# Mutating a nanobody against the ATP synthase epsilon chain

The target is the bacterial ATP synthase epsilon chain: MKLQILTPKKVVLEEEIESITAPAKDGEITVLAHHTPLFTLLKEGIVKIKHDAKETFLSIGSGYLETDGKKVYLLVSSAYHQDEIDESELTKAHEEAKKKVKEAPTDKERHEAMATLRKSLIDIKLLQKVKKTKRSI

The starting nanobody, numbered sequentially along its chain, is: QVQLVQSGGGLVQAGGSLRLSCAASVRDFSNYIIGWYRQAPGKQRELVADINRGGQTIYADSGKGRFTISRDNAKNTVYLQMNRLKPEDTAVYYCHALILGQGWRQAWGQGTQVTVSS

Structure prediction before any mutation:
């Protein structure tokens, strides 16, 4: 089954996969080869991709999934692949986001800072999943 | 190259209706996922509705039950019918096209202002 993960600016991932697990609006879904046609909203969260018993993780922003059972497309606001992980940069970005929420001078700026903080927590969850996978090998 | 030309929009009182149009200059319009996004001042651009190649639709909660997306493949045009408009619907609305296939392509329309007065 062919997977493409896209943002408005670029293709993030193009691979042959066995399955993809994604955070659909109404709950987590898993799409396998020959899945019935599906067109559904995605919320931000973690995507898991499986091929040859290997699991690959990404963090995503909101968007949608479309499949015909042979091809799967994700169009998401953002995507961060596990191979892009730098633990010190993620920790720094998380602490900066916390500071921005604390120091926000207006409700608009606080709302934007809280969205950034929430995204940083998803990215930290991605790091934790990658560390768990490596320790299990 | 994909060009998206938007029309419709403007100022309307709460409870009113508007129909947005997006015409595409393409040969294979039926192979597109096409939809509408909106951006209010100081907010991120958000999905409103999309329609895929098979005519299946998705709607964000903000417009569900009030908004209807449709496509006319003969005219290379997608429409967003917006009913029972609220002041919260005030935003710039953008048409978006995603062409699926061997390589991907994306295009955005120029944006159309919708203003809903209370």
């Amino acid at each position: 089954m062919k997977l493409q993960i896209l943002t408005p600016k670029k293709v993030v991932l193009e691979e042959e996969i066995e399955s993809i697990t994604a955070p659909a609006k109404d709950g987590e879904i898993t799409v396998l080869a020959h899945h019935t046609p599906l067109f559904t909203l995605l919320k931000e969260g973690i995507v898991k991709i499986k091929h040859d018993a290997k699991e690959t993780f990404l963090s995503i922003g909101s968007g949608y999934l479309e499949t015909d059972g042979k091809k799967v497309y994700l169009l998401v606001s953002s995507a961060y692949h596990q191979d892009e992980i730098d633990e010190s940069e993620l920790t720094k970005a998380h602490e900066e986001a916390k500071k921005k929420v604390k120091e926000a001078p207006t409700d608009k700026e606080r709302h934007e800072a809280m969205a950034t903080l929430r995204k940083s927590l998803i990215d930290i969850k991605l790091l934790q999943k990658v560390k768990k996978t490596k320790r299990s090998i | 190259q994909v060009q998206l030309v938007q029309s419709g929009g403007g100022l309307v009182q709460a409870g009113g209706s508007l129909r947005l149009s997006c015409a595409a200059s393409v040969r294979d319009f039926s192979n597109y996922i096409i939809g509408w996004y909106r951006q209010a001042p100081g907010k991120q651009r958000e999905l409103v509705a999309d329609i895929n190649r098979g005519g299946q639709t998705i709607y964000a909660d903000s417009g569900k039950g009030r908004f209807t997306i449709s496509r006319d493949n003969a005219k290379n045009t997608v429409y967003l019918q917006m009913n029972r408009l609220k002041p919260e619907d005030t935003a710039v609305y953008y048409c978006h096209a995603l062409i699926l296939g061997q390589g991907w392509r994306q295009a955005w329309g120029q944006g159309t202002q919708v203003t809903v007065s209370s």

Every complex here is a computed model, and every outcome is a prediction rather than a measurement.

Mutant 1. L100R/Q102G changes two CDR3 residues of the starting design, our first reference. Leu100 rests against the target's Tyr73, while Gln102 has no lasting contact. Predicted binding is stronger, and this mutant becomes the reference. Gly102 stays off the target, Arg100 lies near the like-charged target Lys71, and the binder's Gln56 now meets target Phe39. These contacts do not clearly explain the gain, and neither mutation can be credited alone.

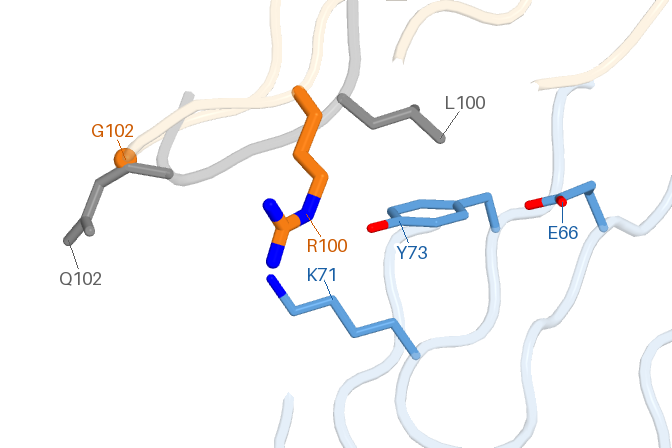
L100R/Q102G with target Glu66, Lys71 and Tyr73, showing old side chains in gray, new ones in orange and target residues in blue. In every panel, a dashed line is a polar contact in that particular model; a bond that most other predictions lack is treated as absent in the text.

Mutant 2. L98R replaces a CDR3 leucine that lightly brushes the target's Leu6 and Tyr64. Predicted binding is far weaker, and the reference stays. The model cannot place this mutant with confidence, so its contacts are unknown. A longer, charged side chain probably fits poorly among these largely nonpolar neighbors.

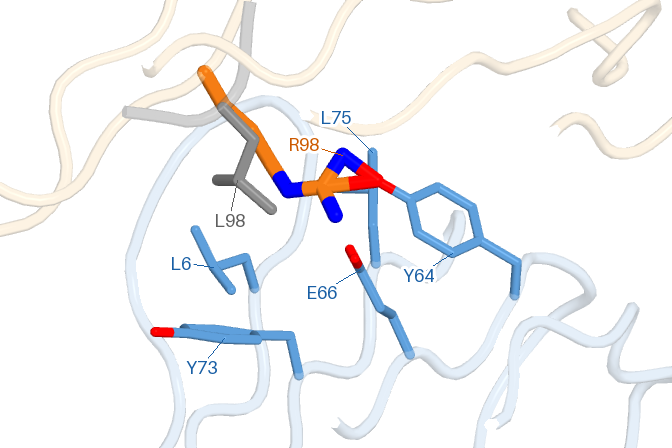
L98R with target Leu6, Tyr64, Glu66, Tyr73 and Leu75.

Mutant 3. N52D turns an amide into a carboxylate in CDR2, where Asn52 lies against the target's Phe39. The result is far weaker predicted binding, with no reliable pose, so Asn52 is retained. The shape hardly changes, which suggests that the amide itself matters. Aspartate cannot donate a side-chain hydrogen bond, and it brings negative charge near target Glu66.

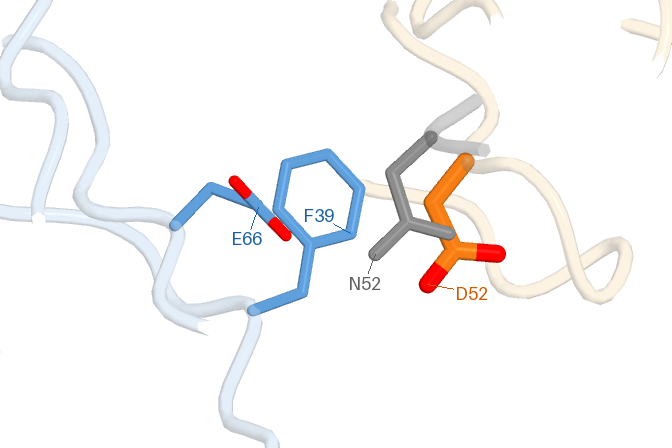
N52D with target Phe39 and Glu66.

Mutant 4. Q56I/T57S alters two CDR2 neighbors. Gln56 leans on the target's Phe39, which Thr57 only grazes. Predicted binding is much weaker, and the pair is dropped. No dependable pose emerges. A branched isoleucine may not reproduce glutamine's reach, or serine may support the loop less well, but the two effects cannot be separated.

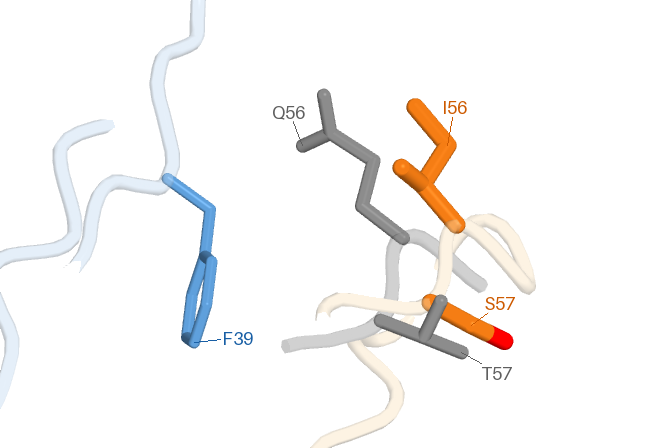
Q56I/T57S with target Phe39.

Mutant 5. H96N/R100T shortens two CDR3 side chains. His96 just reaches the target's Leu75, and Arg100 sits near its Lys71. Predicted binding is weaker, leaving the reference unchanged. Asn96 keeps the faint Leu75 contact, and Thr100 only skims target Tyr73. Removing the like-charge pairing is evidently not enough to help, perhaps because arginine's length or charge is useful here, though H96N could also be responsible.

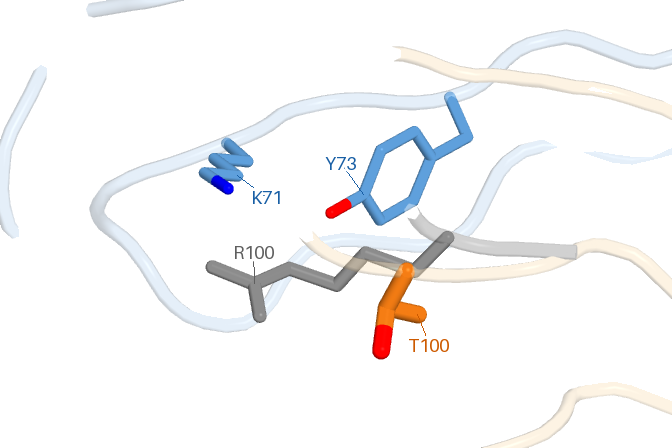
R100T with target Lys71 and Tyr73.

Mutant 6. N52T/Q106F changes both CDR2 and CDR3. Asn52 contacts the target's Phe39, and Gln106 hydrogen-bonds to the backbone of its Thr7. This mutant is predicted to bind far more weakly and is set aside. Its placement is uncertain, but phenylalanine has no side-chain group to make that hydrogen bond, and threonine lacks asparagine's amide. Either loss could account for the result.

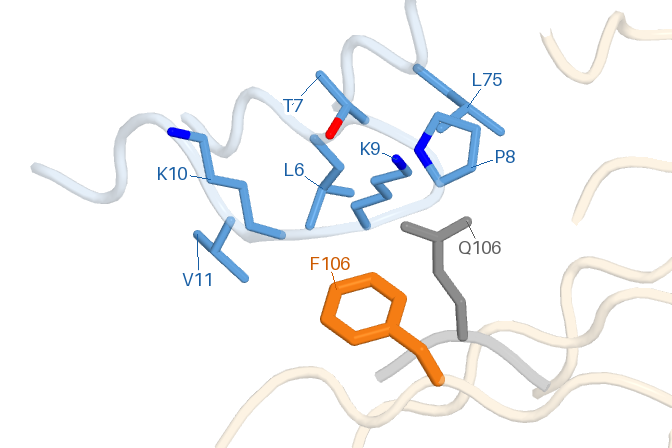
Q106F with target residues including Thr7 and Pro8.

Mutant 7. I51M/N52S replaces Ile51, which has only marginal contact with the target's Phe39, and Asn52, which sits against that ring. Predicted binding is far weaker, with no trustworthy pose, and neither mutation is kept. Serine may be too short to stand in for asparagine. That would agree with the earlier sensitivity of position 52, although Met51 may contribute.

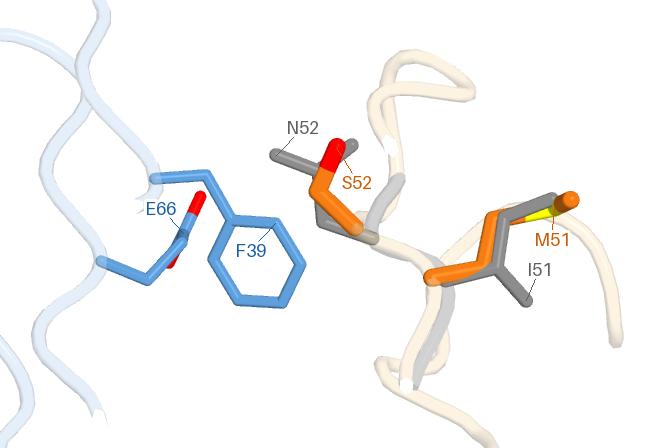
I51M/N52S with target Phe39 and Glu66.

Mutant 8. Y59M/W104I removes two aromatic side chains. Tyr59 in CDR2 grazes the target's Leu41, and Trp104 in CDR3 lies on its Gln4 and Tyr73. Predicted binding is stronger, making this the new reference. Met59 is as peripheral as the tyrosine was, while Ile104 keeps both partners and adds target Leu6. The binder's framework Leu47 also meets target Gly63. A compact aliphatic residue plausibly fits these strands better than tryptophan, but W104I is not tested alone.

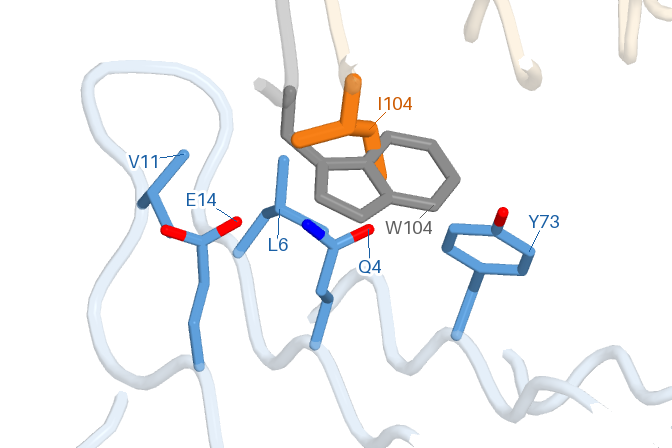
W104I with target Gln4, Leu6, Val11, Glu14 and Tyr73.

Mutant 9. T57I/L98F enlarges two side chains. Thr57 is at the edge of the target's Phe39, and Leu98 now rests on its Tyr73. Predicted binding is far weaker, so the reference stands. The model finds no convincing pose. Together with L98R, this suggests little room for anything larger than leucine at position 98, though Ile57 may share the blame.

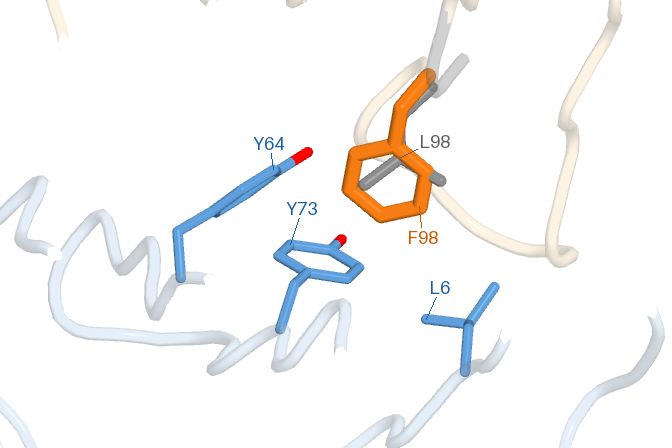
L98F with target Leu6, Tyr64 and Tyr73.

Mutant 10. D50M replaces a CDR2 aspartate that lies against the target's Tyr64. The mutant has stronger predicted binding and takes over as the reference. Met50 keeps Tyr64 and also reaches target Phe39, while the binder's Leu47 loses its contact with target Gly63. Burying a carboxylate against an aromatic surface costs it its surrounding water, so a flexible, nonpolar methionine is probably the better match. Here the gain belongs to a single mutation.

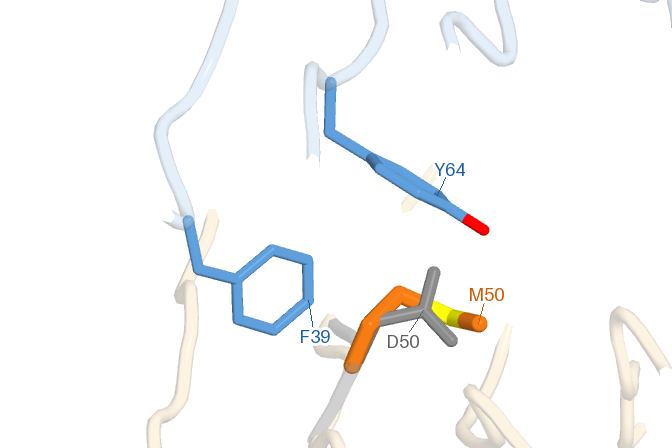
D50M with target Phe39 and Tyr64.

Mutant 11. N52R/G101M puts long side chains in CDR2 and CDR3. In the current reference, Asn52 touches the target's Phe39 and hydrogen-bonds to its Glu66, while Gly101 makes no persistent contact. Predicted binding is much weaker, and both mutations are discarded. There is no reliable pose. Arginine could in principle pair with Glu66, but it may be too large for a site suited to a small amide. Losing glycine's flexibility could also matter.

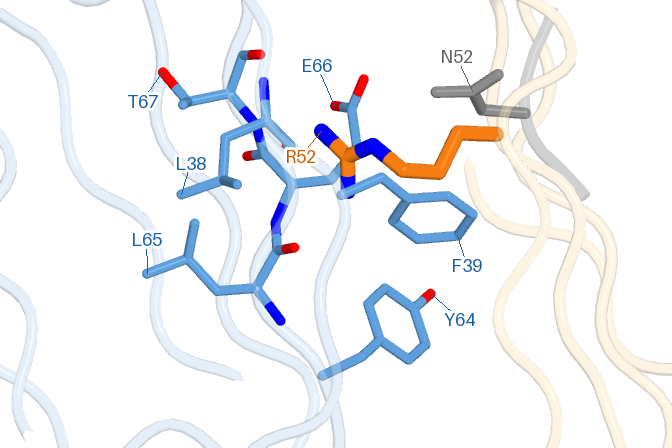
N52R laid onto the reference pose, with target residues including Phe39, Tyr64 and Glu66.

Mutant 12. I34M changes a CDR1 residue with no regular target contact. Predicted binding is weaker, so Ile34 remains. Met34 does not reach the target either, yet other binder contacts move. Ile104 loses target Tyr73, Leu47 regains target Gly63, and Trp108 hydrogen-bonds to the backbone of target Pro8. This position usually faces the nanobody core, so the effect may be indirect. The contacts alone do not explain it.

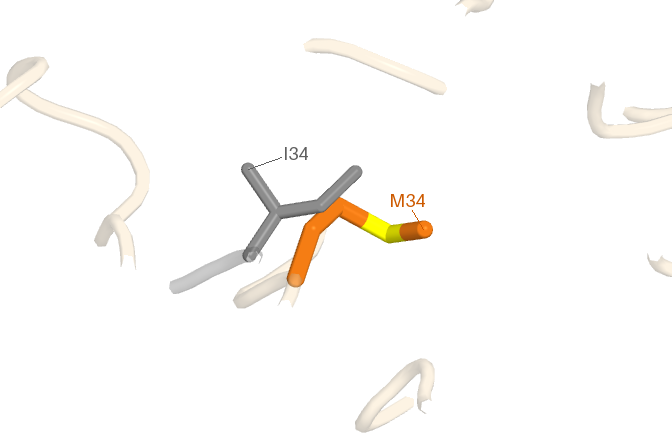
I34M, with no target residue near enough to be drawn.

Mutant 13. R53S/M59Y shortens one CDR2 residue and restores the original tyrosine at another. Arg53 formed a salt bridge with the target's Glu66 in the starting design but has no stable partner now, and Met59 grazes target Leu41. Predicted binding is stronger, and the pair enters the reference. Ser53 stays clear of the target, while Tyr59 lightly touches its Lys25 and Leu41. Such small contact changes leave the gain unexplained, but they show that Met59 is dispensable.

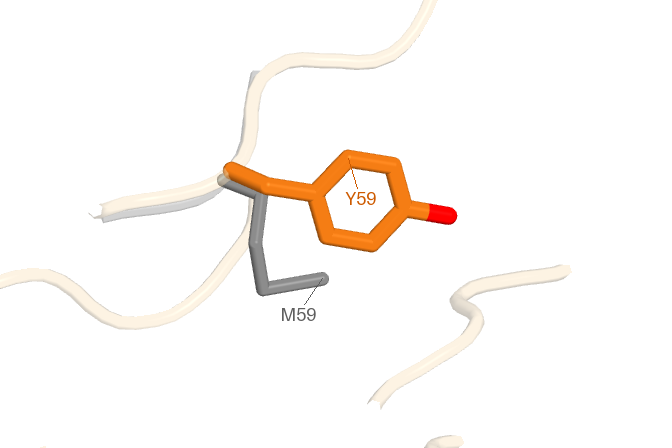
M59Y, with no target residue near enough to be drawn.

Mutant 14. R100L/I104R moves a positive charge along CDR3. Arg100 now forms a salt bridge with the target's Glu66 and lies along its Tyr73, while Ile104 covers target Gln4, Leu6 and Tyr73. Predicted binding is far weaker, with no settled pose, and the reference is kept. Leucine cannot make the salt bridge, and arginine brings charge to a mostly nonpolar patch. Both are plausible causes.

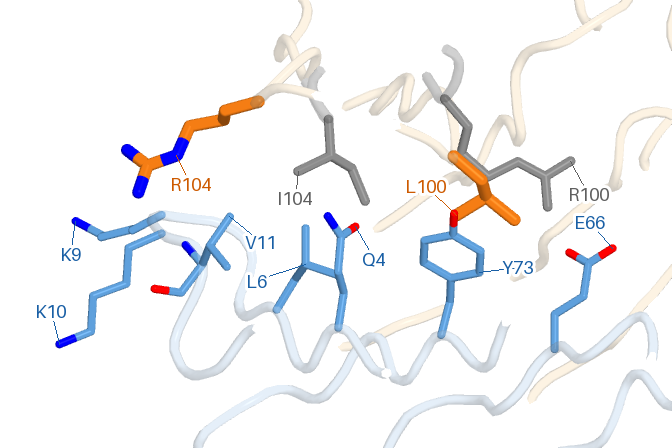
R100L/I104R with target residues including Gln4, Leu6, Glu66 and Tyr73.

Mutant 15. I58F/Q106Y introduces two rings. Ile58 in CDR2 nestles among the target's Phe39, Thr40, Leu41 and Tyr64. Gln106 bonds to the backbone of target Thr7 and rests on Pro8. Far weaker binding is predicted, and the mutant goes no further. It cannot be positioned reliably. Phenylalanine may overfill isoleucine's site, and tyrosine's hydroxyl is unlikely to land where glutamine's amide does.

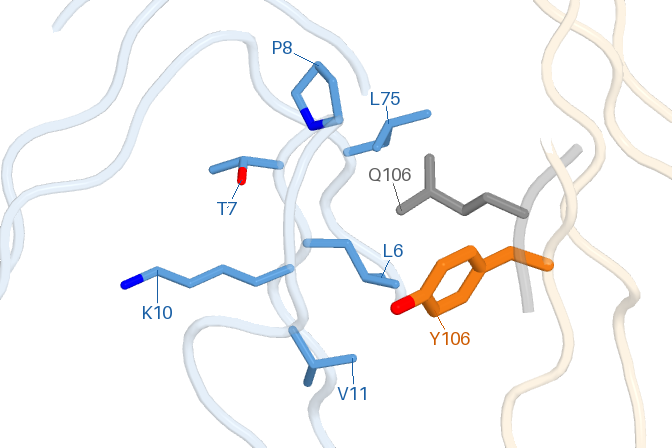
Q106Y with target residues including Thr7 and Pro8.

Mutant 16. I33E places an acid in CDR1, where Ile33 contacts the target's Phe39, Tyr64 and Glu66. Predicted binding is far weaker, so Ile33 stays. Glu33 hydrogen-bonds to Tyr64, but it loses the nonpolar packing and sits close to the negative Glu66. The new bond probably cannot pay for those costs.

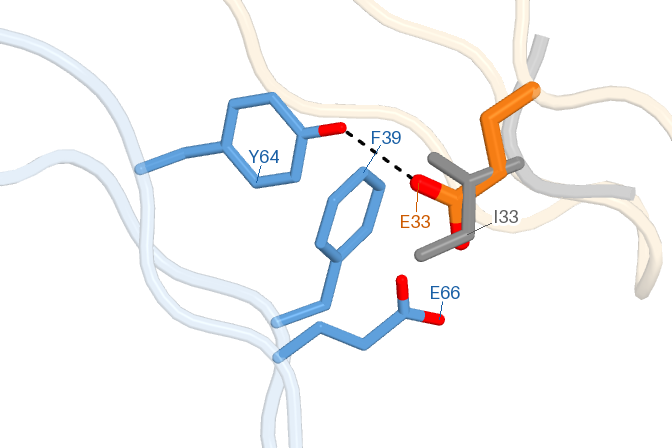
I33E with target Phe39, Tyr64 and Glu66.

Mutant 17. I58E substitutes an acid for the isoleucine lying on the target's Phe39, Thr40, Leu41 and Tyr64. The prediction is much weaker binding, and the reference holds. Glu58 keeps Phe39 and Leu41 and forms a salt bridge with target Lys25, but the binder's Asp61 loses its own bridge to that lysine. The binder's Leu47 and Gln56 also let go of Leu41 and Phe39, respectively. In effect, one salt bridge replaces another while a close nonpolar fit appears to be lost.

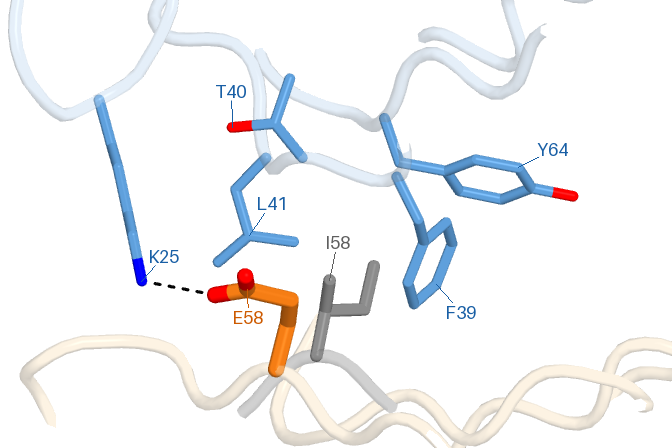
I58E with target Lys25, Phe39, Thr40, Leu41 and Tyr64.

Mutant 18. H96R lengthens the CDR3 residue that just reaches the target's Leu75. Predicted binding is weaker, and the mutation is not adopted. The nanobody shifts, leaving Arg96 grazing target Tyr64. The binder's Tyr37 hydrogen-bonds to Tyr64, Arg100 meets target Leu75, and Ile104 makes a backbone hydrogen bond with target Thr7. However, Ile33 and Ile58 both leave Tyr64, and Ile104 leaves target Gln4. The lost packing seems to outweigh the new contacts.

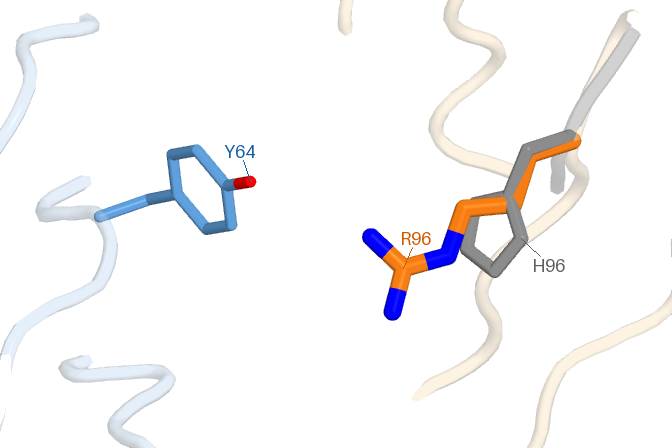
H96R with target Tyr64, with the old binder laid onto the new pose.

The best design is mutant 13, which differs from the start by D50M/R53S/L100R/Q102G/W104I. Its predicted binding is far stronger than that of the starting design, though confidence in the modeled interface is only moderate.

Its sequence is: QVQLVQSGGGLVQAGGSLRLSCAASVRDFSNYIIGWYRQAPGKQRELVAMINSGGQTIYADSGKGRFTISRDNAKNTVYLQMNRLKPEDTAVYYCHALIRGGGIRQAWGQGTQVTVSS

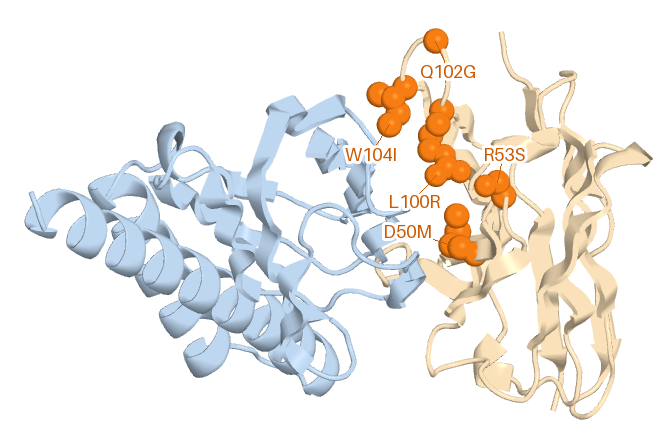
The final complex, with the target in pale blue, the binder in pale orange and side chains that differ from the start as orange spheres.

The predictions favor a binder that covers the target's Phe39 and Tyr64 with medium-sized nonpolar side chains: Ile33, Met50 and Ile58. The evidence is clearest here, because single mutations at all three positions favor a nonpolar residue over an acid. The binder's Asn52 and Gln56 add amides against Phe39, and its Leu47 rests on target Leu41.

CDR3 appears to do best with a compact aliphatic residue at 104 for the target's Gln4, Leu6 and Tyr73, arginine at 100 for Glu66, and glutamine at 106 for the Thr7 backbone. These preferences are less certain because they come from paired mutations. In the framework, Trp108 lies on target Pro8 and Asp61 pairs with target Lys25, although the binder's Lys64 remains near that same positive charge.

The predictions argue against acids at binder positions 33, 50, 52 and 58, arginine at 96 or 98, methionine at 34, and probably aromatic rings at 58, 98 and 106. No tested replacement for Asn52 is favored. On this target, a new hydrogen bond or salt bridge is not expected to help if it costs the packing on Phe39 and Tyr64.